Side-chain requirements for a minibinder against a PEGA domain-containing protein

This site asks one small binder to cover exposed nonpolar side chains on a helix and a strand while accommodating both positive and negative charges nearby. The target is a PEGA domain-containing protein from a Verrucomicrobiales bacterium, possibly a single domain of it, and the binder is a 67-residue helical minibinder. All structures and outcomes below are computed, not measured, and real binding may differ.

Target sequence: MILSLTEQEQLDLYRFLAELGKAGPFDATKTGVARTWRLLPGTHRVEQYGIEKIVQEGFEKKWSNHVLGAGNNAGWKLLPARVNGDLPAEDITELTAVGRHVGLVHVFAGTHFEKQKAGNVTFKLPAGVKADAWIDGKPLGRANAFTAEVVAGKHRMVLRLDAKALPKALRLESDSVVFLNE

Starting binder sequence: SKELRELFEFLVKILVKIFREMKKENPNLTFENIPVLRMVRAIKDIMEDKGMKVTFSEIIKKAKKLE

Computed backbone of the complex, before any changes:
Amino acid sequence: MILSLTEQEQLDLYRFLAELGKAGPFDATKTGVARTWRLLPGTHRVEQYGIEKIVQEGFEKKWSNHVLGAGNNAGWKLLPARVNGDLPAEDITELTAVGRHVGLVHVFAGTHFEKQKAGNVTFKLPAGVKADAWIDGKPLGRANAFTAEVVAGKHRMVLRLDAKALPKALRLESDSVVFLNE
Amino acid sequence: SKELRELFEFLVKILVKIFREMKKENPNLTFENIPVLRMVRAIKDIMEDKGMKVTFSEIIKKAKKLE
């Protein structure tokens, strides 16, 4: 079958894609799974810069080429997850060039969430997956699930993943926060 | 497949058309901003469902050529 589309089908796809590009009814922040990720390959230079600095600074920070290297290694890069909330390892590998450049030990994955009222937040990774985690630069340790106390408002969560043992799909769930499309 | 390549070209042309419209309202918009990347993700998932693997980079590169 030839995949030719009528004028009306073209307009329908145009409208569909335009809605996906907007904040609004397709905003995934109300589903309890992170869908907007930022990735930072853990090159030798990034590791020398220091994890404490990396997790303390916002995702929009740009570092000198001395710290992160030139080109594709500069700063955090956006990677949207699938609608179901899964972020395939394939996409992480493609974006971070894992195994194509410098032998990476880690990949850092960041996301934003909001807590409506100060209180306890919980997060869970897929079964059998462990990662180191930070919320607003405060370490939570290495685990499959995390609990922390946060003030109301917007927060940053960072995971440190083993670059040579990425989960098939990265997935971060919580029933206590709203993940942000930022 | 010829049909899949034609579908891919069509979806990327739609993306470029939407991007141009969005850029009129936000002149600093790039293909690396989250509103555009959501559409790139959608195109990637559509093509994979139809049996054609494409990467984010390939979609963006094609879109920049058509822009």

Mutations are always in the binder, and target residues are marked as such. Each design is compared with the parent sequence, meaning the best one so far.

Design 1. On this prediction, Ile18→Phe/Met22→His would make binding essentially no different. In the first helix, Ile18 rests against target Tyr14, Leu17 and Ala18, while Met22 only grazes target Gly21. Neither replacement keeps a stable contact, and binder Ile14 leaves target Leu17. Binder Phe56 gains contacts with target Asp91 and Glu94, which may compensate. The parent sequence is retained.

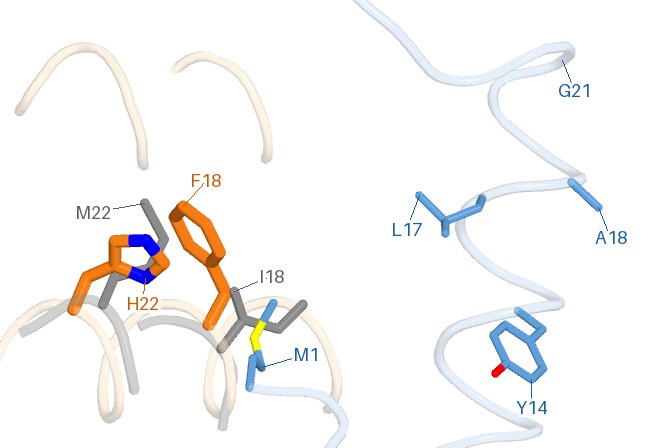
Ile18→Phe/Met22→His near target Tyr14, Leu17, Ala18 and Gly21, with old side chains gray, new ones orange and target residues blue. Only one of the repeated predictions is pictured each time, with dashes for its possible hydrogen bonds; only those that persist from model to model count as bonds in the text.

Design 2. Binding-wise, the Glu21→Asp/Ala42→Arg variant is predicted to be severely impaired, and it is discarded. Glu21 lies at the fringe of target Tyr14, and Ala42, in the second helix, just reaches target Leu17 and Leu20. The variant has no reliable binding geometry. A long, charged arginine plausibly fits poorly beside those leucines, although the mutations are not tested separately.

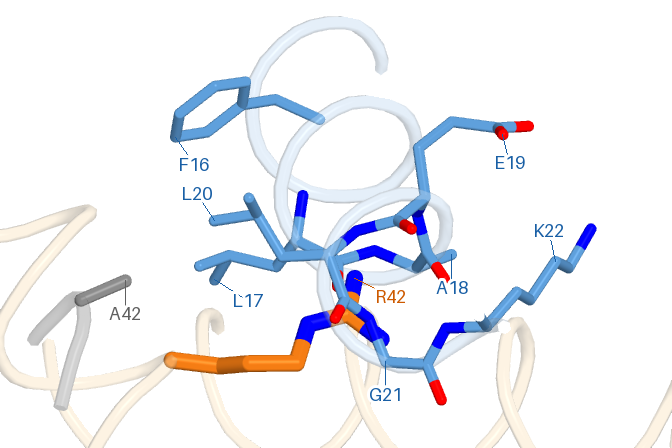
Ala42→Arg, superimposed on the parent's pose, with target Leu17, Leu20 and Gly21.

Design 3. Glu3→Lys/Phe56→Tyr is expected to weaken binding to the target and is not kept. Glu3 touches target Met1, a contact that lysine does not hold. In the third helix, tyrosine preserves the packing of Phe56 on target Leu79 and Pro80, reaches target Asp91 and hydrogen-bonds to the backbone of target Pro80. These additions do not yield a net gain.

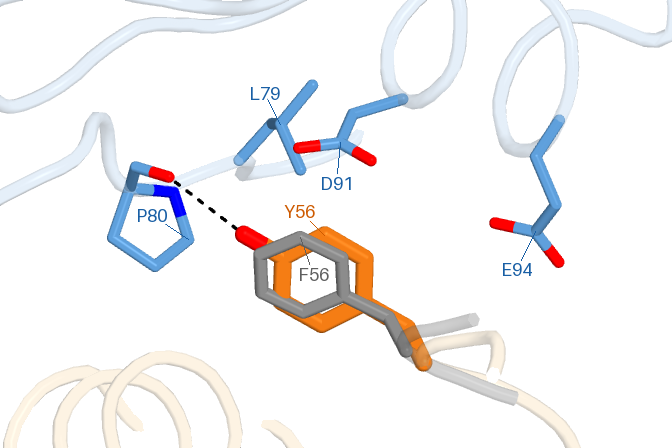
Phe56→Tyr with target Leu79, Pro80, Asp91 and Glu94.

Design 4. What Met39→Val/Phe56→Tyr does to predicted binding is weaken it, so the parent sequence stands. Valine, like Met39, contacts target Leu17. Tyr56 repeats its earlier interactions and adds a backbone hydrogen bond to target Glu94, while binder Phe10 loses target Leu5. Tyrosine is common to both setbacks, suggesting that its hydroxyl may cost more to strip of water than it repays, but it is never tested alone.

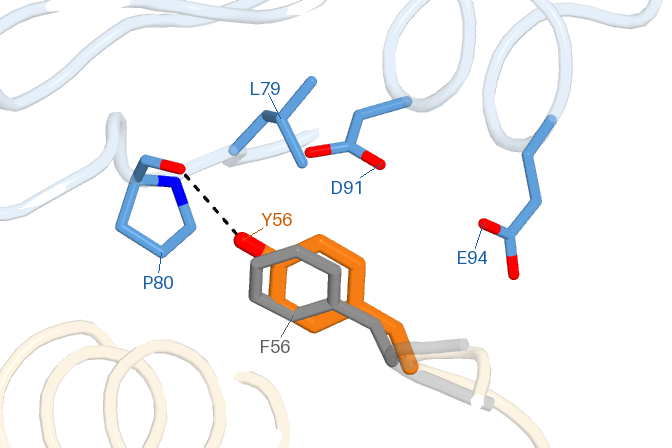
Phe56→Tyr beside target Leu79, Pro80, Asp91 and Glu94.

Design 5. On this prediction, Glu3→Ser/Ile14→Pro/Asp45→Glu would make binding much weaker, and the design is dropped. In the parent sequence, Glu3 meets target Met1, Ile14 covers target Tyr14 and Leu17, and Asp45 forms a salt bridge with target Arg82. The variant cannot be placed with confidence. Proline is the likeliest cause, since it lacks the backbone amide hydrogen needed in the middle of a helix.

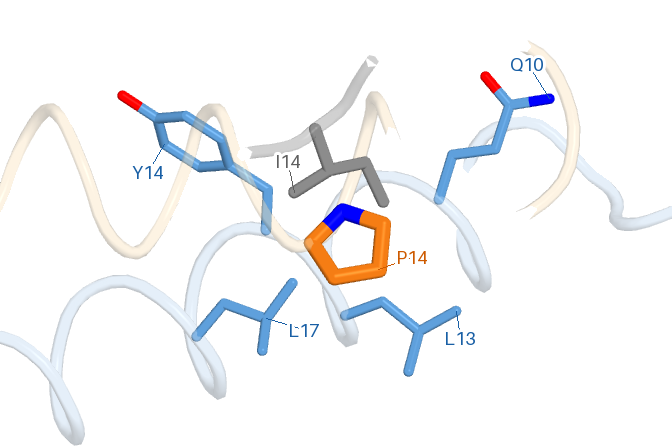
Ile14→Pro, superimposed on the parent's pose, with target Gln10, Leu13, Tyr14 and Leu17.

Design 6. Binding-wise, the Glu6→Gly/Ile34→Phe/Leu37→Ile variant is modelled as impaired and is set aside. Glycine gives up a marginal contact with target Ile2. In the second helix, position 34 still meets target Thr36 and Leu78, and position 37 still meets target Leu78 and Pro80. The binder shifts, however, bringing Leu11, Ile43 and Ile46 onto target Phe16 and losing contacts with target Leu5, Gln10 and Tyr14. Altered side-chain shape or a helix loosened by glycine could be responsible.

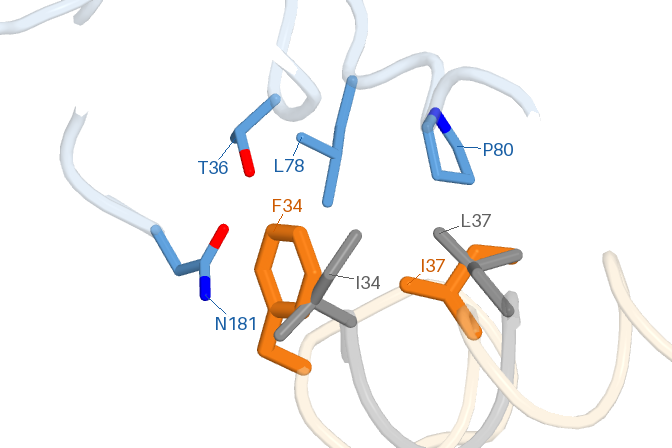
Ile34→Phe/Leu37→Ile with target Thr36, Leu78, Pro80 and Asn181.

Design 7. Glu3→Lys/Arg41→Asn/Lys53→Leu is predicted to weaken binding to the target sharply and is not adopted. Arg41, in the second helix, lies along target Pro80, Ala81 and Arg82, hydrogen-bonds to the backbone of target Pro80 and pairs with target Asp91. The loop residue Lys53 pairs with target Glu90. No dependable complex emerges, probably because short, neutral asparagine and nonpolar leucine cannot supply these salt bridges, though the change at Glu3 may contribute.

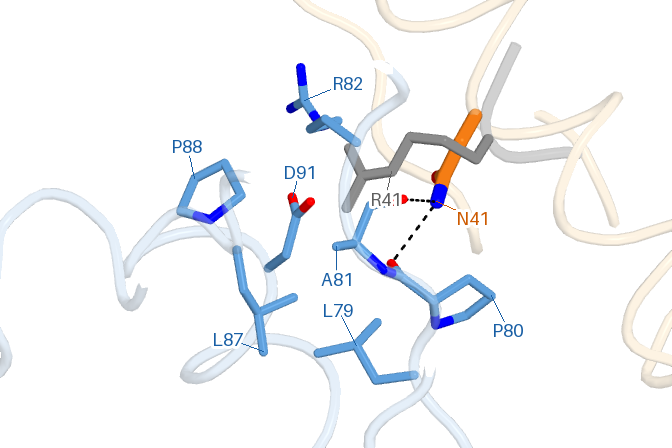
Arg41→Asn with target Pro80, Ala81, Arg82 and Asp91.

Design 8. What Asp45→Ile/Lys53→Gln does to computed binding is weaken it greatly, leaving the parent sequence in place. Asp45 and Lys53 complement opposite charges, target Arg82 and Glu90 respectively. Both replacements are neutral, and the binder's placement becomes uncertain. The result suggests that charge pairing helps orient the parent sequence, without showing which pair matters more.

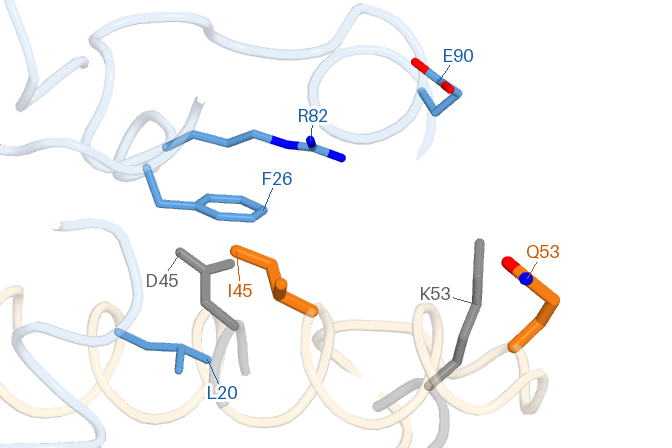
Asp45→Ile/Lys53→Gln with target Leu20, Phe26, Arg82 and Glu90.

Design 9. On this prediction, Leu37→Gln/Arg41→Asp would make binding far weaker, and neither mutation is kept. Glutamine puts a polar amide where Leu37 covers target Leu78 and Pro80. Aspartate reverses the charge that pairs with target Asp91 and lacks arginine's reach. Either change could account for the absence of a well-defined complex.

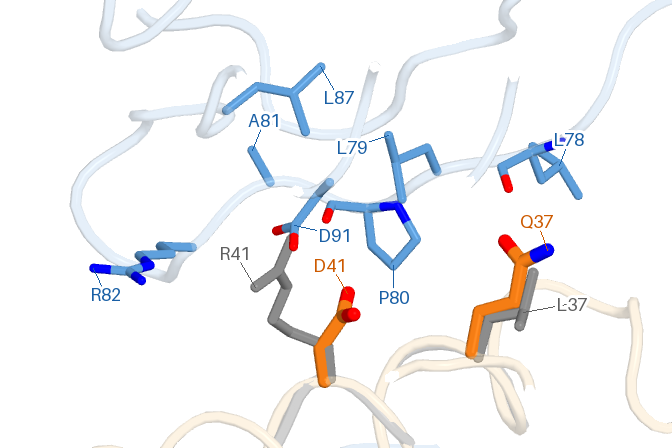
Leu37→Gln/Arg41→Asp, superimposed on the parent's pose, with target Leu78, Pro80, Arg82 and Asp91.

Design 10. Binding-wise, the Lys53→Met/Phe56→Asn variant is expected to be heavily impaired, and it is rejected. Methionine approximates lysine's length but has no charge to offer target Glu90. Asparagine replaces the ring lying on target Leu79 and Pro80 with a small polar group. No trustworthy arrangement is found, consistent with the loss of a salt bridge and nonpolar packing together.

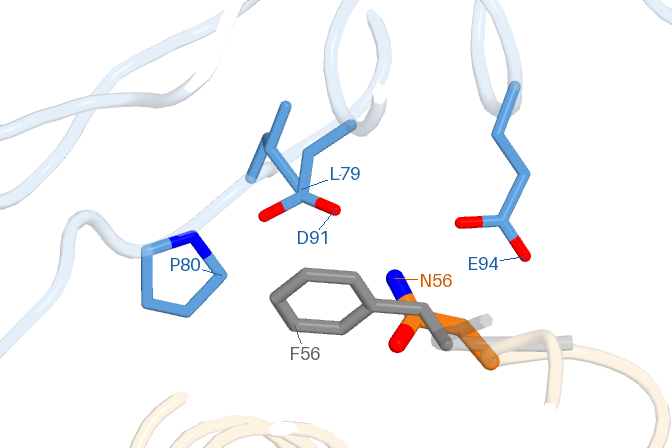
Phe56→Asn with target Leu79, Pro80, Asp91 and Glu94.

Design 11. Glu21→Phe/Arg38→Leu weakens modelled binding to the target and is not carried forward. Phe21 finds no lasting partner. Arg38, in the second helix, hydrogen-bonds to target Thr36, Asn181 and the backbone of Arg35, whereas leucine only packs against target Pro80. Binder Phe10 and Ile34 also lose target Gln10 and Thr36 respectively, although binder Phe56 gains a backbone hydrogen bond to target Glu94. Position 38 may prefer a side chain capable of hydrogen bonding.

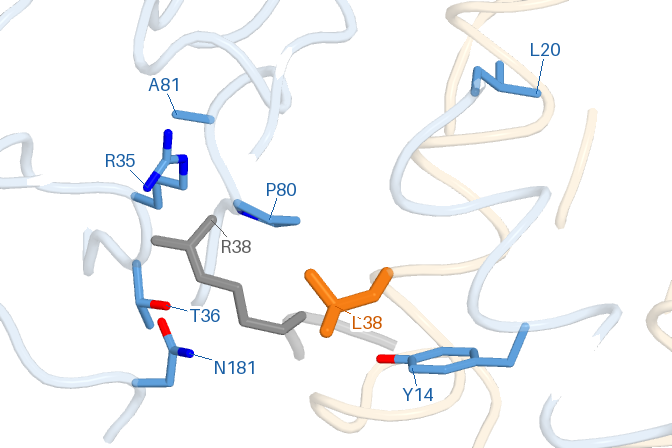
Arg38→Leu with target Arg35, Thr36, Pro80 and Asn181.

Design 12. What Ile18→Gly/Arg38→Gly/Met39→Gln does to expected binding is weaken it, so the parent sequence again remains. The glycines remove side chains facing target Tyr14, Leu17 and Ala18 on one side and target Arg35, Thr36 and Asn181 on the other. Glutamine adds polarity where Met39 meets target Leu17. The docking is too uncertain to assign new contacts, and glycine's low helix propensity may add to the loss.

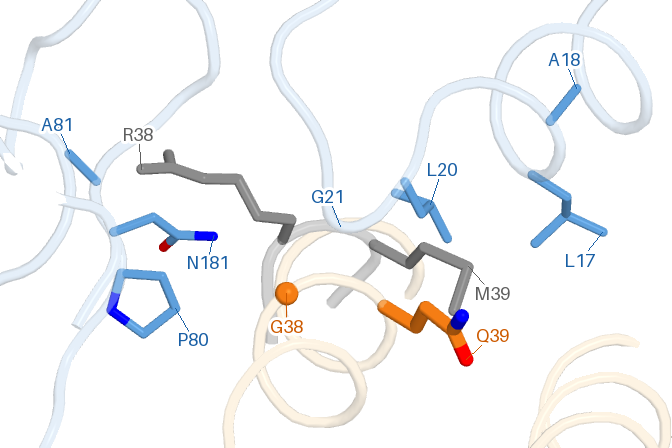
Arg38→Gly/Met39→Gln with target Leu17, Leu20, Pro80 and Asn181.

Design 13. On this prediction, Ile18→Lys/Lys44→Phe would make binding much weaker, and the design is abandoned. A charge enters the largely nonpolar patch of target Tyr14, Leu17 and Ala18, while the second helix loses the salt bridge from Lys44 to target Asp91. No convincing binding mode results. Since design 1 tolerates losing the Ile18 contacts, the added charge or the missing salt bridge is the more plausible cause.

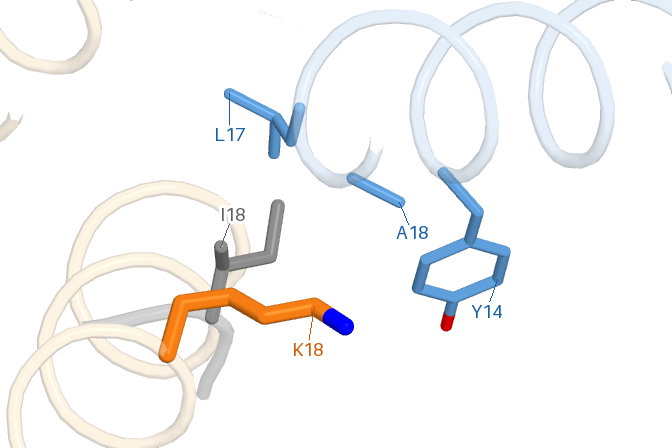
Ile18→Lys with target Tyr14, Leu17 and Ala18.

Design 14. Binding-wise, the Lys17→Leu/Ile34→Leu variant is predicted to be improved, and it becomes the parent sequence. Position 17 loses its contact with target Tyr14, while Leu34 keeps target Thr36 and Leu78. The binder shifts: Leu11, Ile14 and Ile43 meet target Phe16, Ile14 leaves target Tyr14 and Leu17, and Phe10 leaves target Gln10. A similar shift accompanies the decline in design 6, so these contacts do not explain the gain. Leucine's greater helix propensity relative to isoleucine may help.

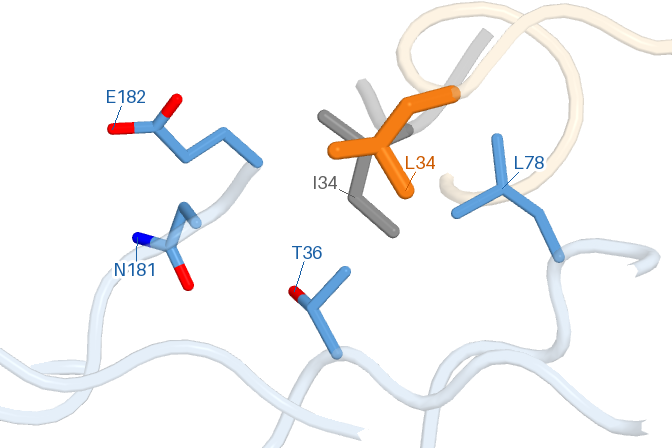
Ile34→Leu with target Thr36, Leu78, Asn181 and Glu182.

Design 15. Ile14→Met/Pro35→Glu is computed to strengthen binding to the target, and both mutations are carried forward. Ile14 in the parent sequence touches target Leu13 and Phe16, whereas methionine reaches target Leu17. Pro35 has no persistent contact at this stage, and glutamate only brushes target Gly21. The binder moves again, taking Leu11, Ile43 and Ile46 off target Phe16. Flexible methionine may fit the target helix better, or removing proline may relax the second helix.

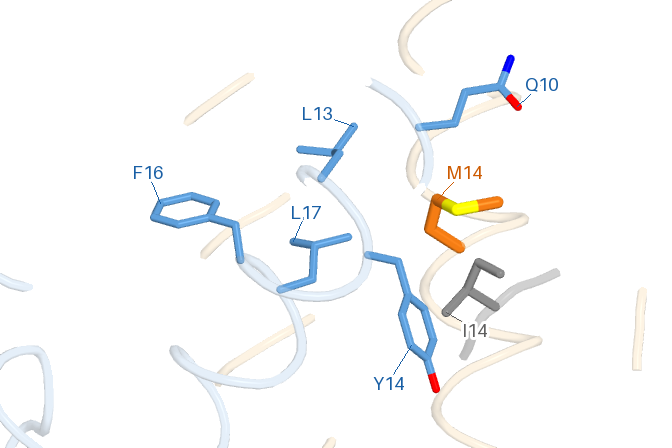
Ile14→Met with target Leu13, Tyr14, Phe16 and Leu17.

Design 16. What Phe10→Leu/Arg38→Asn/Glu58→Gln does to predicted binding is strengthen it, and all are kept. Leu10 preserves the contacts with target Leu5 and Leu13. Arg38, which by now only packs against target Pro80 and Asn181, gives way to an asparagine that sits on target Gly21 and hydrogen-bonds to its backbone. Position 58 stays off the interface. Binder Leu7, Met14 and Ile43 gain target Leu3, Gln10 and Leu17 respectively. Smaller side chains may permit closer packing, but no single mutation can be credited.

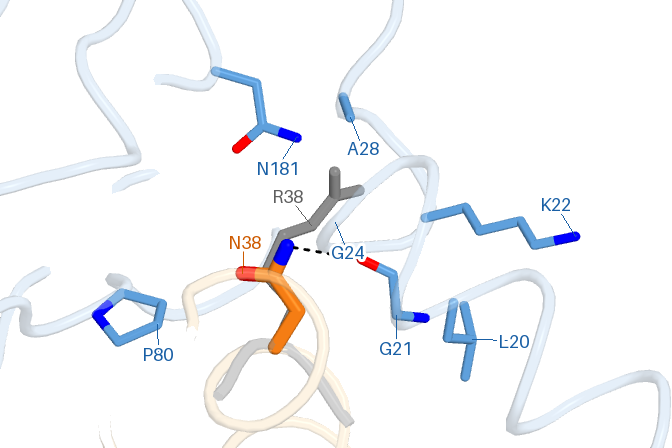
Arg38→Asn with target Leu20, Gly21, Lys22, Pro80 and Asn181.

Design 16 is the best overall, with a confidently modelled interface and far stronger predicted binding than the start. It carries Phe10→Leu/Ile14→Met/Lys17→Leu/Ile34→Leu/Pro35→Glu/Arg38→Asn/Glu58→Gln.

Final binder sequence: SKELRELFELLVKMLVLIFREMKKENPNLTFENLEVLNMVRAIKDIMEDKGMKVTFSQIIKKAKKLE

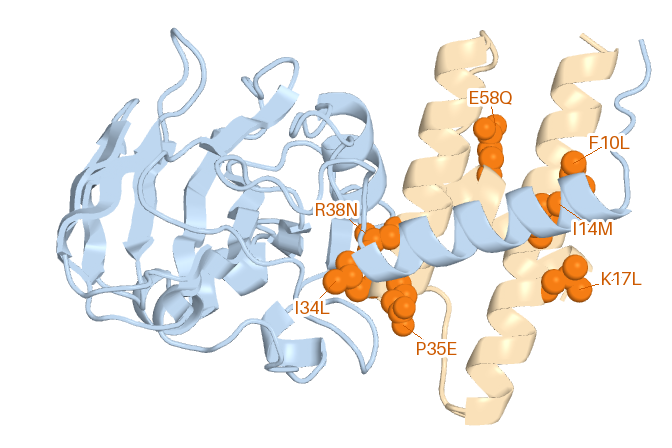
The final complex, with the target pale blue, the binder pale orange and side chains that differ from the start shown as orange spheres.

The predictions favor nonpolar coverage of two target surfaces. Binder Leu7, Leu10, Leu11, Met14, Leu17 and Ile18 line the target's N-terminal segment and helix, from Leu3 to Ala18, while binder Met39, Ala42 and Ile43 cover target Leu17 and Leu20. Binder Leu34, Leu37 and Phe56 cover the target strand from Leu78 to Pro80.

Around these surfaces, they favor matched polar groups: binder Arg41 and Lys44 facing target Asp91 and Glu90, binder Glu48 facing target Arg82, binder Glu32 facing target Lys77, and a short hydrogen-bonding side chain at binder position 38 beside target Gly21. Binder Asp45 and Lys53 are prudent to retain, since every design altering them fares poorly, although their salt bridges are absent from the final model.

The predictions disfavor proline or glycine within the contacting helices, charge at binder positions 18 and 42, polar replacements at 37 and 39, tyrosine or asparagine at 56, and loss of positive charge at 41 or 44. Because every design combines mutations, these position-specific preferences remain inferences.